User: How does a nanobody grip a site that mixes greasy side chains, exposed backbone and scattered charges? The target is a fatty acid degradation enzyme from Succinimonas, possibly one domain of it.

Target sequence: MKKFPDILKTVKSSRELKLILNIGKDLAWFEGHFPEMAILPGMVAVFWTEEYLRIYFAPNAAIKSVDNVRFMHPIFPDSVVELDIAISPETKTLHFKFCDPDSPDIWIYSSGVLRVV

Starting nanobody: QVQLQESGGGLEQAGDSLRLSCAASGLTLSTYYVGWFRQAPGKEREFVAYISMKGDVTYYTNSVKGRFTISRDNAKNTVYLQMNSLKPEDTAVYYCAREVYVPDDGGYRLSFYWGQGTQVTVSS

Here is the predicted structure of the unmutated complex.
């Protein structure tokens, strides 16, 4: 059962991560069919961000709160999406942005500022 | 009237098991992703477990993986949290919740519709 997208490209520095993701229709989070339209659930953005925080920066880290998450556009199956993550260890915060890789400052799917432990 | 009602909390010993239930009235839970969250005294509410509409996909916070199991029975309009191998640090009020998207200046902010909570206390 597939829970994470395919990573097409990774660009990482000490505090920033940029991933190009293939959001395949085979992801279990779409559950095949919705009555009207398959859309990635909002908490899945948080779950993916947490997993990549652990893989790329801090293996024992976890997202502490989800109060600061916004959605501007739905993510559909078979999309290619950019995920930008910036960590601030001094304030124990993480910024994330899911966006269009061709227009990363214009077409934003979701973003948030999360507290981490 | 829409309500989420948690039940099954109690006082347990370390190593014990406990099963929480979240029953809904006024809404059909099978059309929502549902989560369990918990809040210990003096701490923020934290995520515990999450389940897809059909119940075939789950996600857990690391501290409960292998010990807790979220499940659902859509025919009974109920979501469960089976808690095995309880530890004192599991002591908290446990809430079930579904996602709510609140309109917010050109988009939506993620929020939750919360149940009333059920207390779980685990003594050493």
């Amino acid at each position: 059962m597939k829970k994470f997208p395919d990573i097409l490209k990774t660009v990482k520095s000490s505090r920033e991560l940029k991933l190009i993701l293939n959001i395949g229709k085979d992801l279990a989070w779409f559950e095949g069919h919705f009555p009207e339209m398959a859309i990635l659930p909002g908490m899945v953005a948080v779950f993916w961000t947490e997993e990549y925080l652990r893989i790329y920066f801090a293996p024992n880290a976890a997202i502490k709160s989800v109060d600061n998450v916004r959605f501007m556009h739905p993510i559909f199956p078979d999309s290619v999406v950019e995920l930008d993550i910036a960590i601030s260890p001094e304030t124990k915060t993480l910024h994330f942005k899911f966006c269009d890789p061709d227009s990363p400052d214009i077409w934003i799917y979701s973003s948030g500022v999360l507290r981490v432990v | 009237q829409v309500q989420l009602q948690e039940s099954g909390g109690g006082l347990e010993q370390a190593g014990d098991s406990l099963r929480l239930s979240c029953a809904a009235s006024g809404l059909t839970l099978s059309t929502y992703y549902v989560g369990w969250f918990r809040q210990a005294p003096g701490k923020e509410r934290e995520f515990v477990a999450y389940i897809s509409m059909k119940g075939d996909v789950t996600y857990y916070t690391n501290s409960v993986k292998g010990r807790f199991t979220i499940s659902r029975d859509n025919a009974k309009n109920t979501v469960y949290l089976q808690m095995n191998s309880l530890k004192p640090e599991d002591t908290a009020v446990y809430y079930c919740a579904r996602e709510v998207y609140v309109p917010d200046d050109g988009g939506y902010r993620l929020s939750f519709y919360w149940g009333q909570g059920t207390q779980v206390t685990v003594s050493s």

Advisor: It has to cover the nonpolar surface while giving buried polar groups partners to replace water. All structures and binding effects here are computed and would need experimental confirmation. Numbering is sequential along each chain, without an antibody scheme, and substitutions are always in the binder.

User: What about Y33F with E99A? In CDR1, Y33 hydrogen-bonds to the target's W29 backbone and lies against W29 and P41. In CDR3, E99 touches target M43 and bonds to its backbone.

Advisor: This candidate falls far behind the start in the prediction, with no reliable pose. Both substitutions remove hydrogen-bonding groups, which may strand the target's backbone, but their effects cannot be separated.

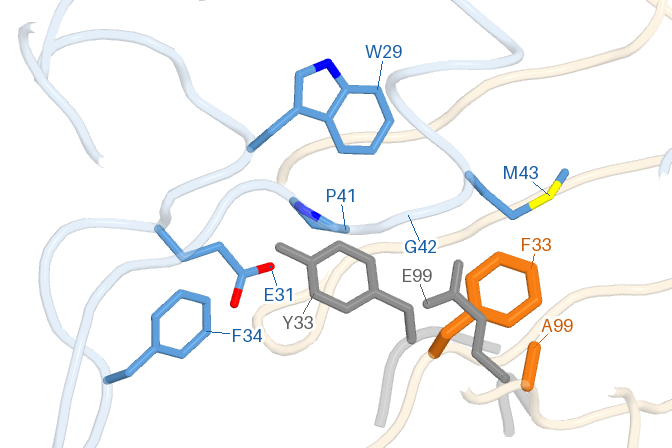
Y33F and E99A laid onto the earlier pose near target W29, P41 and M43, with old side chains gray, new ones orange and target residues blue. The close-ups each come from a single predicted structure, whose polar contacts are dashed; the text counts only contacts that most of the models share.

User: And Y50M with R109F? Y50 in CDR2 rests on target M43 and F47, while R109 in CDR3 only grazes target D67, V69 and R70.

Advisor: The pair underperforms badly in silico and has no trustworthy placement. Flexible methionine may fill the hydrophobic patch less well than a ring, though losing the arginine could also matter.

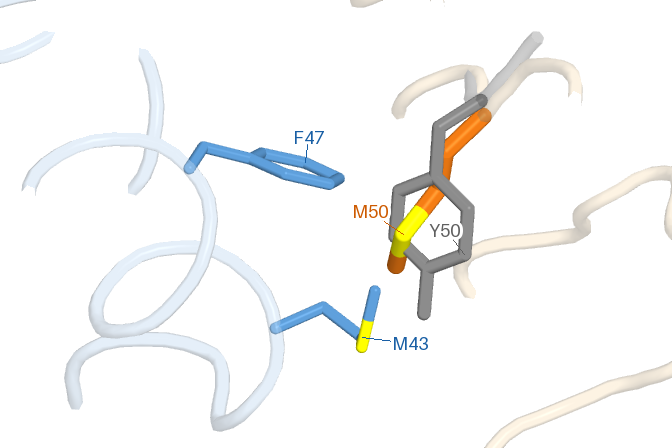
Y50M beside target M43 and F47.

User: How do E99Q and L110R fare? E99 meets target M43, and L110 in CDR3 contacts target M43, V69 and F71, pairing backbones with V69.

Advisor: Predicted binding is much weaker, and no convincing pose emerges. Arginine would put a charge among greasy residues, while glutamine may be a poorer acceptor for the M43 backbone.

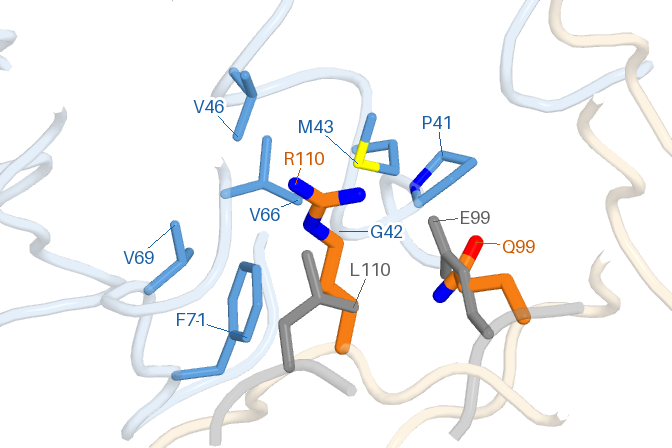
L110R and E99Q laid onto the earlier pose near target M43, V69 and F71.

User: What of D56V with E99R? D56 in CDR2 sits near the like-charged target E31, and E99 bonds to the target's M43 backbone.

Advisor: They are expected to reduce affinity sharply, and the docking is uncertain. Valine removes a repulsion, but arginine cannot accept a hydrogen bond as glutamate does, which plausibly costs more.

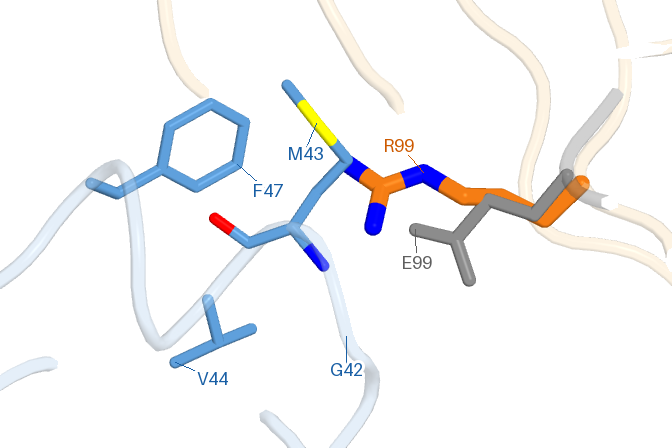
E99R laid onto the earlier pose near target G42, M43 and F47.

User: Consider V57I with R109D. V57 in CDR2 touches target M1, K3, A28 and W29, while R109 brushes the strand around target V69.

Advisor: The candidate comes out far behind in the prediction, without a dependable pose, so the start remains the incumbent. Isoleucine may crowd its niche, or aspartate may repel target D67.

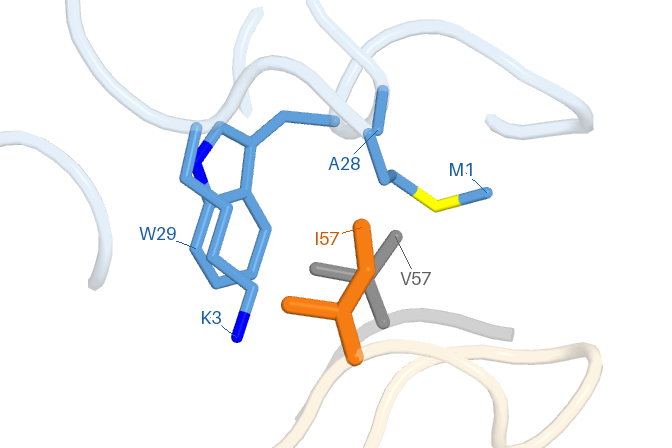
V57I among target M1, K3, A28 and W29.

User: What happens with D56S and Y108L? D56 faces target E31, and Y108 in CDR3 pairs its backbone with that of target F71.

Advisor: This candidate outperforms the start in silico and becomes the incumbent. S56 hydrogen-bonds to E31, and L108 keeps the backbone pairing. Exchanging repulsion for a bond is the likeliest explanation, although leucine may contribute.

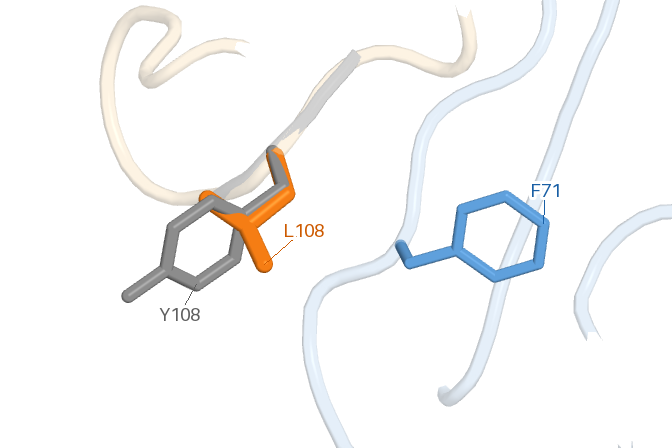
Y108L beside target F71.

User: Suppose Y33F comes with M53K. Y33 bonds to the target's W29 backbone and touches W29, H33 and P41. M53 in CDR2 lies against target G32, H33 and F34.

Advisor: Tighter binding is predicted, so both carry forward. F33 loses the hydrogen bond but stays against W29 and P41. The backbones of binder K53 and K54 now bond to target E31, suggesting that the loop settles around this acid. The Y33 hydroxyl appears dispensable here.

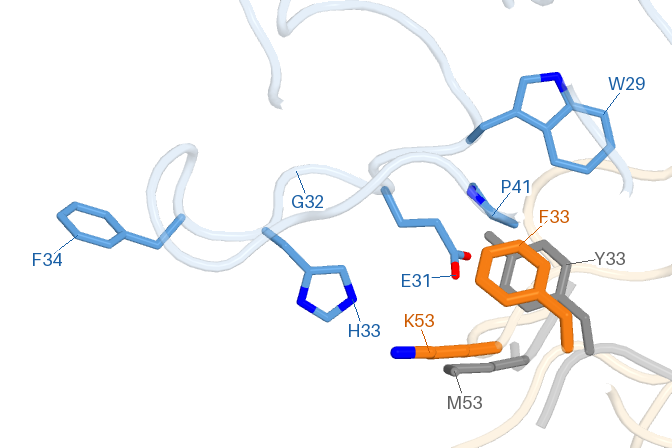
Y33F and M53K near target W29, E31, H33 and P41.

User: How about K54N with L108Y? K54 in CDR2 rests on target E31 and bonds to it through both backbone and side chain. L108 pairs with target F71.

Advisor: The candidate trails the incumbent widely in the prediction. N54 still bonds to E31 and Y108 keeps the pairing, but binder S52 and K53 lose their bonds to E31. A disturbed loop and a lost positive charge may be responsible, though the tyrosine is not ruled out.

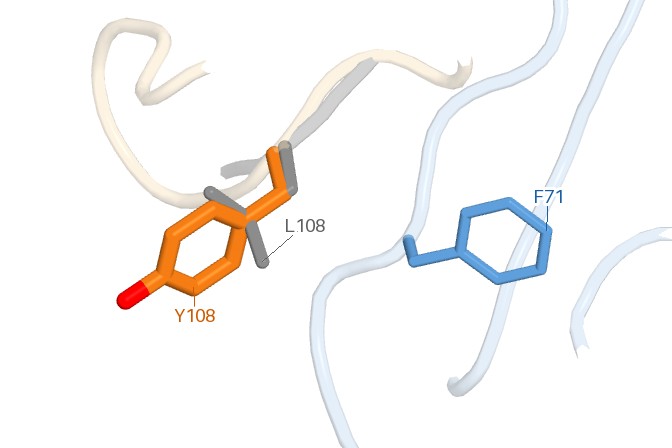
L108Y beside target F71.

User: And Y101G with L110S? In CDR3, Y101 bonds to the target's G42 backbone and touches F71, while L110 covers target M43, V69 and F71.

Advisor: Predicted affinity is about level, and the incumbent stays. Neither new residue keeps a steady contact. The pose shifts, bringing binder framework F37 onto target M43, so a different fit may be compensating.

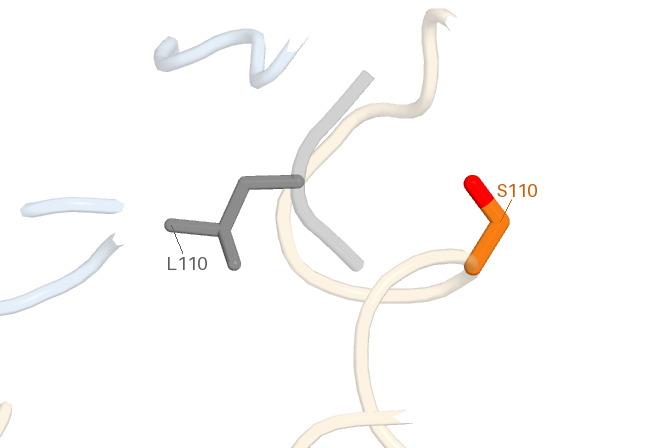
L110S, with the old binder laid onto the new pose and no target residue close enough to draw.

User: What about Y101F with L108F? Y101 bonds to target G42, and L108 pairs backbones with target F71.

Advisor: They make no clear difference in silico and are not kept. F101 lies against G42 and F71 without the hydrogen bond, and F108 retains the pairing, which apparently tolerates different side chains.

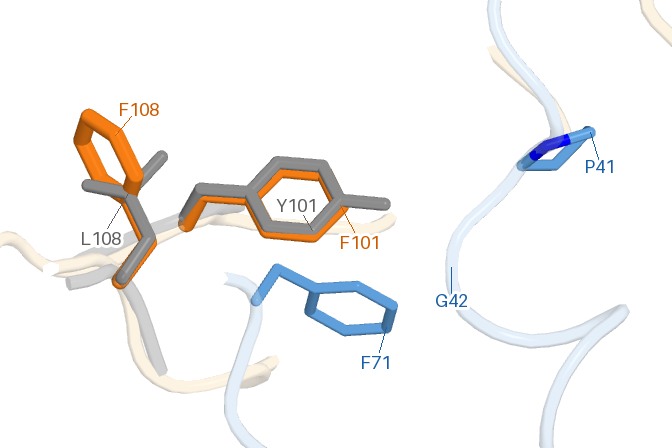
Y101F and L108F near target P41, G42 and F71.

User: Take S52T with T58K, both in CDR2. S52 touches and hydrogen-bonds to target E31, and the T58 backbone bonds to target K3.

Advisor: A large loss of affinity is expected. T52 contacts target W29 instead of E31, while K58 keeps the backbone bond. The extra methyl may displace the hydroxyl, and lysine near K3 may add repulsion.

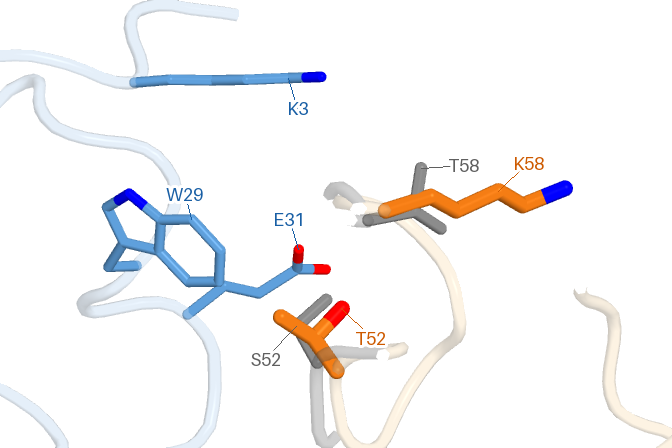
S52T and T58K near target K3, W29 and E31.

User: What do S52D and D104R do? S52 bonds to target E31, and D104 in CDR3 forms a salt bridge with target R70.

Advisor: This candidate is predicted to bind far more weakly. Neither new residue holds a steady contact, the pose moves, and binder K53 and K54 lose their backbone bonds to E31. Each substitution confronts a target charge with its like, a probable cause.

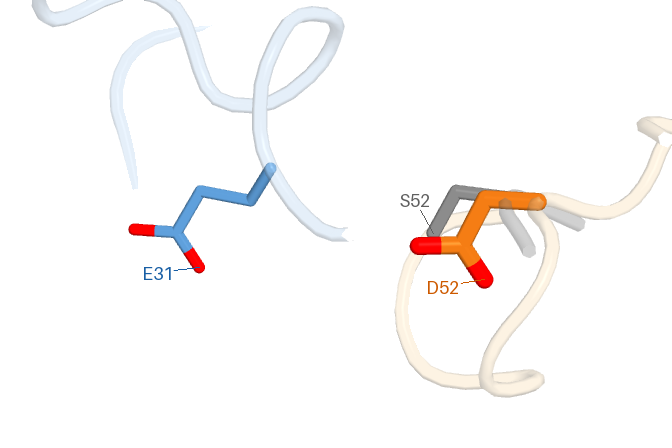
S52D beside target E31.

User: How does F33Y with V57A compare? F33 lies against target W29 and P41, and V57 touches target M1, K3, A28 and W29.

Advisor: It comes out ahead in the prediction and becomes the incumbent. Y33 regains its bond to the W29 backbone, and A57 touches just A28 and W29. Binder Y50 and S52 also reach W29, and the G55 backbone bonds to target E31. Alanine may let the loop sit closer, but the restored hydroxyl could share the credit.

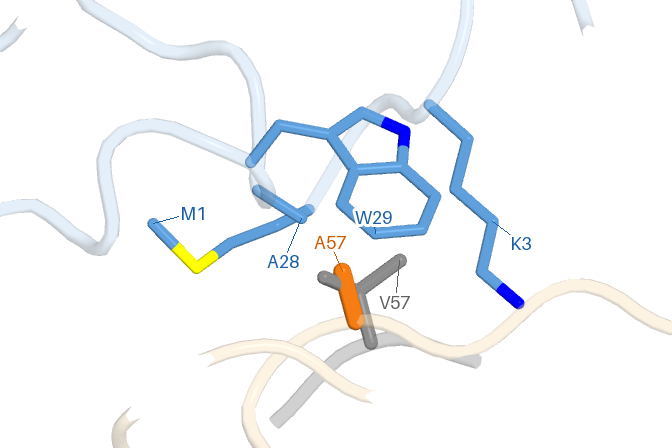
V57A near target M1, K3, A28 and W29.

User: And K53V with A57F? The K53 backbone bonds to target E31, and A57 rests on target A28 and W29.

Advisor: The pair underperforms heavily in silico. V53 contacts target G32 and H33, and F57 adds target M1 and K3. However, binder Y50 and S52 leave W29, and S52 loses its E31 bond. The bulky ring may wedge the loop away, though losing lysine could also hurt.

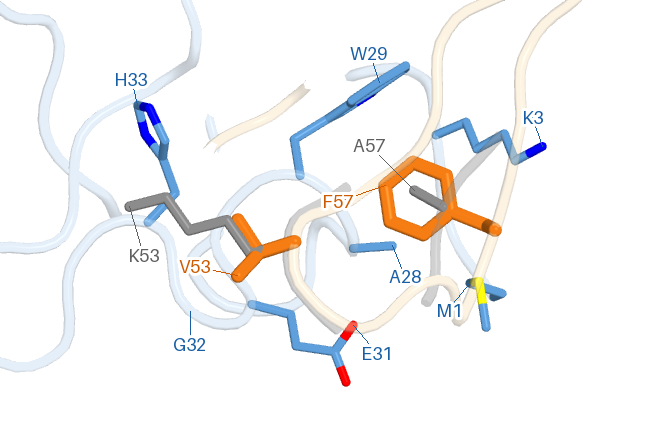
A57F and K53V near target K3, A28, W29, E31 and H33.

User: What of V34I in CDR1 with S111T in CDR3? Neither old residue steadily touches the target.

Advisor: Expected affinity is essentially unchanged, so the incumbent stands. The new residues also lack steady contacts, as suits conservative changes off the binding surface. Binder K65 gains a salt bridge with target E51, without evident benefit.

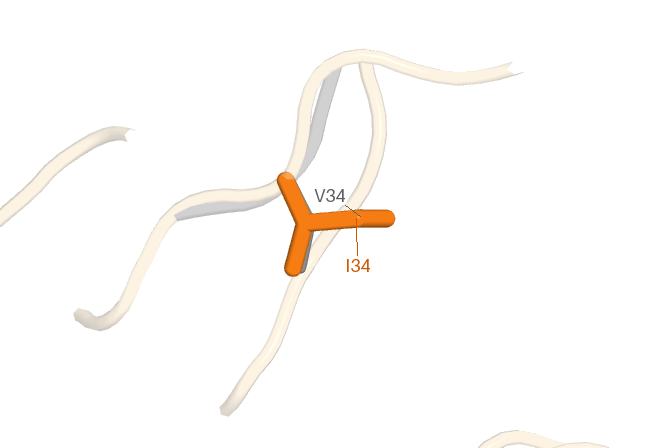
V34I, with no target residue close enough to draw.

User: Consider D104F with F112M. D104 pairs with target R70, and F112 in CDR3 leans on target M43 and V66.

Advisor: The prediction is roughly a tie, and neither is adopted. Both positions lose steady contact as the pose shifts. Binder F37 takes up M43 and V66, perhaps offsetting the loss.

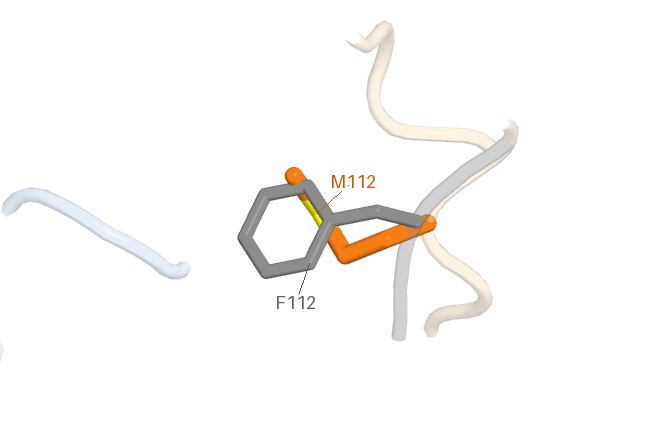
F112M, with the old binder laid onto the new pose and no target residue close enough to draw.

User: What about E99Q with D104L? E99 bonds to the target's M43 backbone, and D104 bridges to target R70.

Advisor: The candidate is predicted to bind more weakly. Q99 hardly reaches target G42 and M43, L104 merely rests on R70, and binder Y33 loses its hold on target W29. Since the salt bridge can disappear in a tie, glutamine is the stronger suspect.

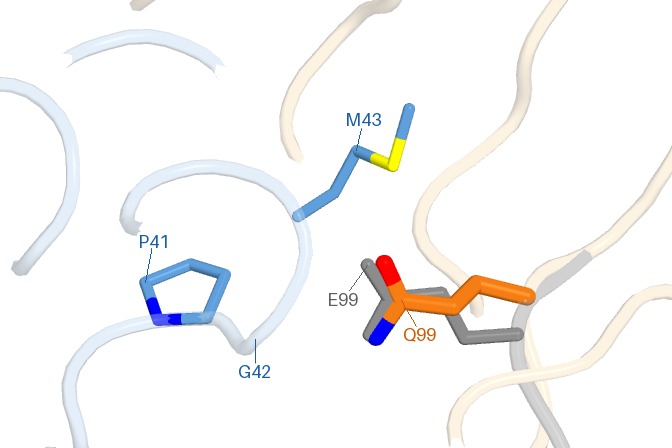
E99Q near target P41, G42 and M43.

User: Which design is best overall?

Advisor: The incumbent carrying M53K, D56S, V57A and Y108L, with Y33 restored. It far outperforms the start in silico, and its interface is predicted with confidence.

Final sequence: QVQLQESGGGLEQAGDSLRLSCAASGLTLSTYYVGWFRQAPGKEREFVAYISKKGSATYYTNSVKGRFTISRDNAKNTVYLQMNSLKPEDTAVYYCAREVYVPDDGGLRLSFYWGQGTQVTVSS

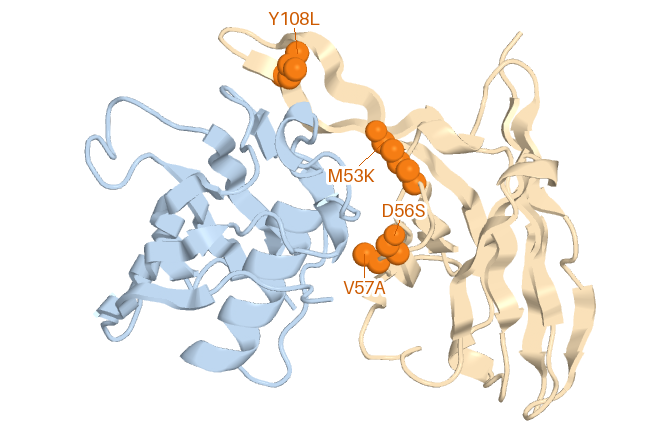
The final complex, with the target pale blue, the binder pale orange and side chains that differ from the start as orange spheres.

User: So what does this target want from a binder?

Advisor: The predictions favor a CDR2 that surrounds target E31 with hydrogen bonds, using serines at 52 and 56 and the backbone from 53 to 56, with lysines at 53 and 54. Against target W29 they favor a small residue at 57 and an aromatic ring at 33.

Binder F47, Y50, Y59, L110 and F112 cover the hydrophobic surface around target M43, F47 and V69, although 110 and 112 can change without predicted loss when the pose shifts. Binder 108 and 110 pair backbones with the strand at target F71 and V69. Glutamate is favored at 99, facing the M43 backbone, since every candidate replacing it falls behind in the prediction.

The predictions argue against acids near target E31, bulk at 57, arginine at 104 or 110, and replacing R109. Because the substitutions come in pairs, each single-position preference remains an inference.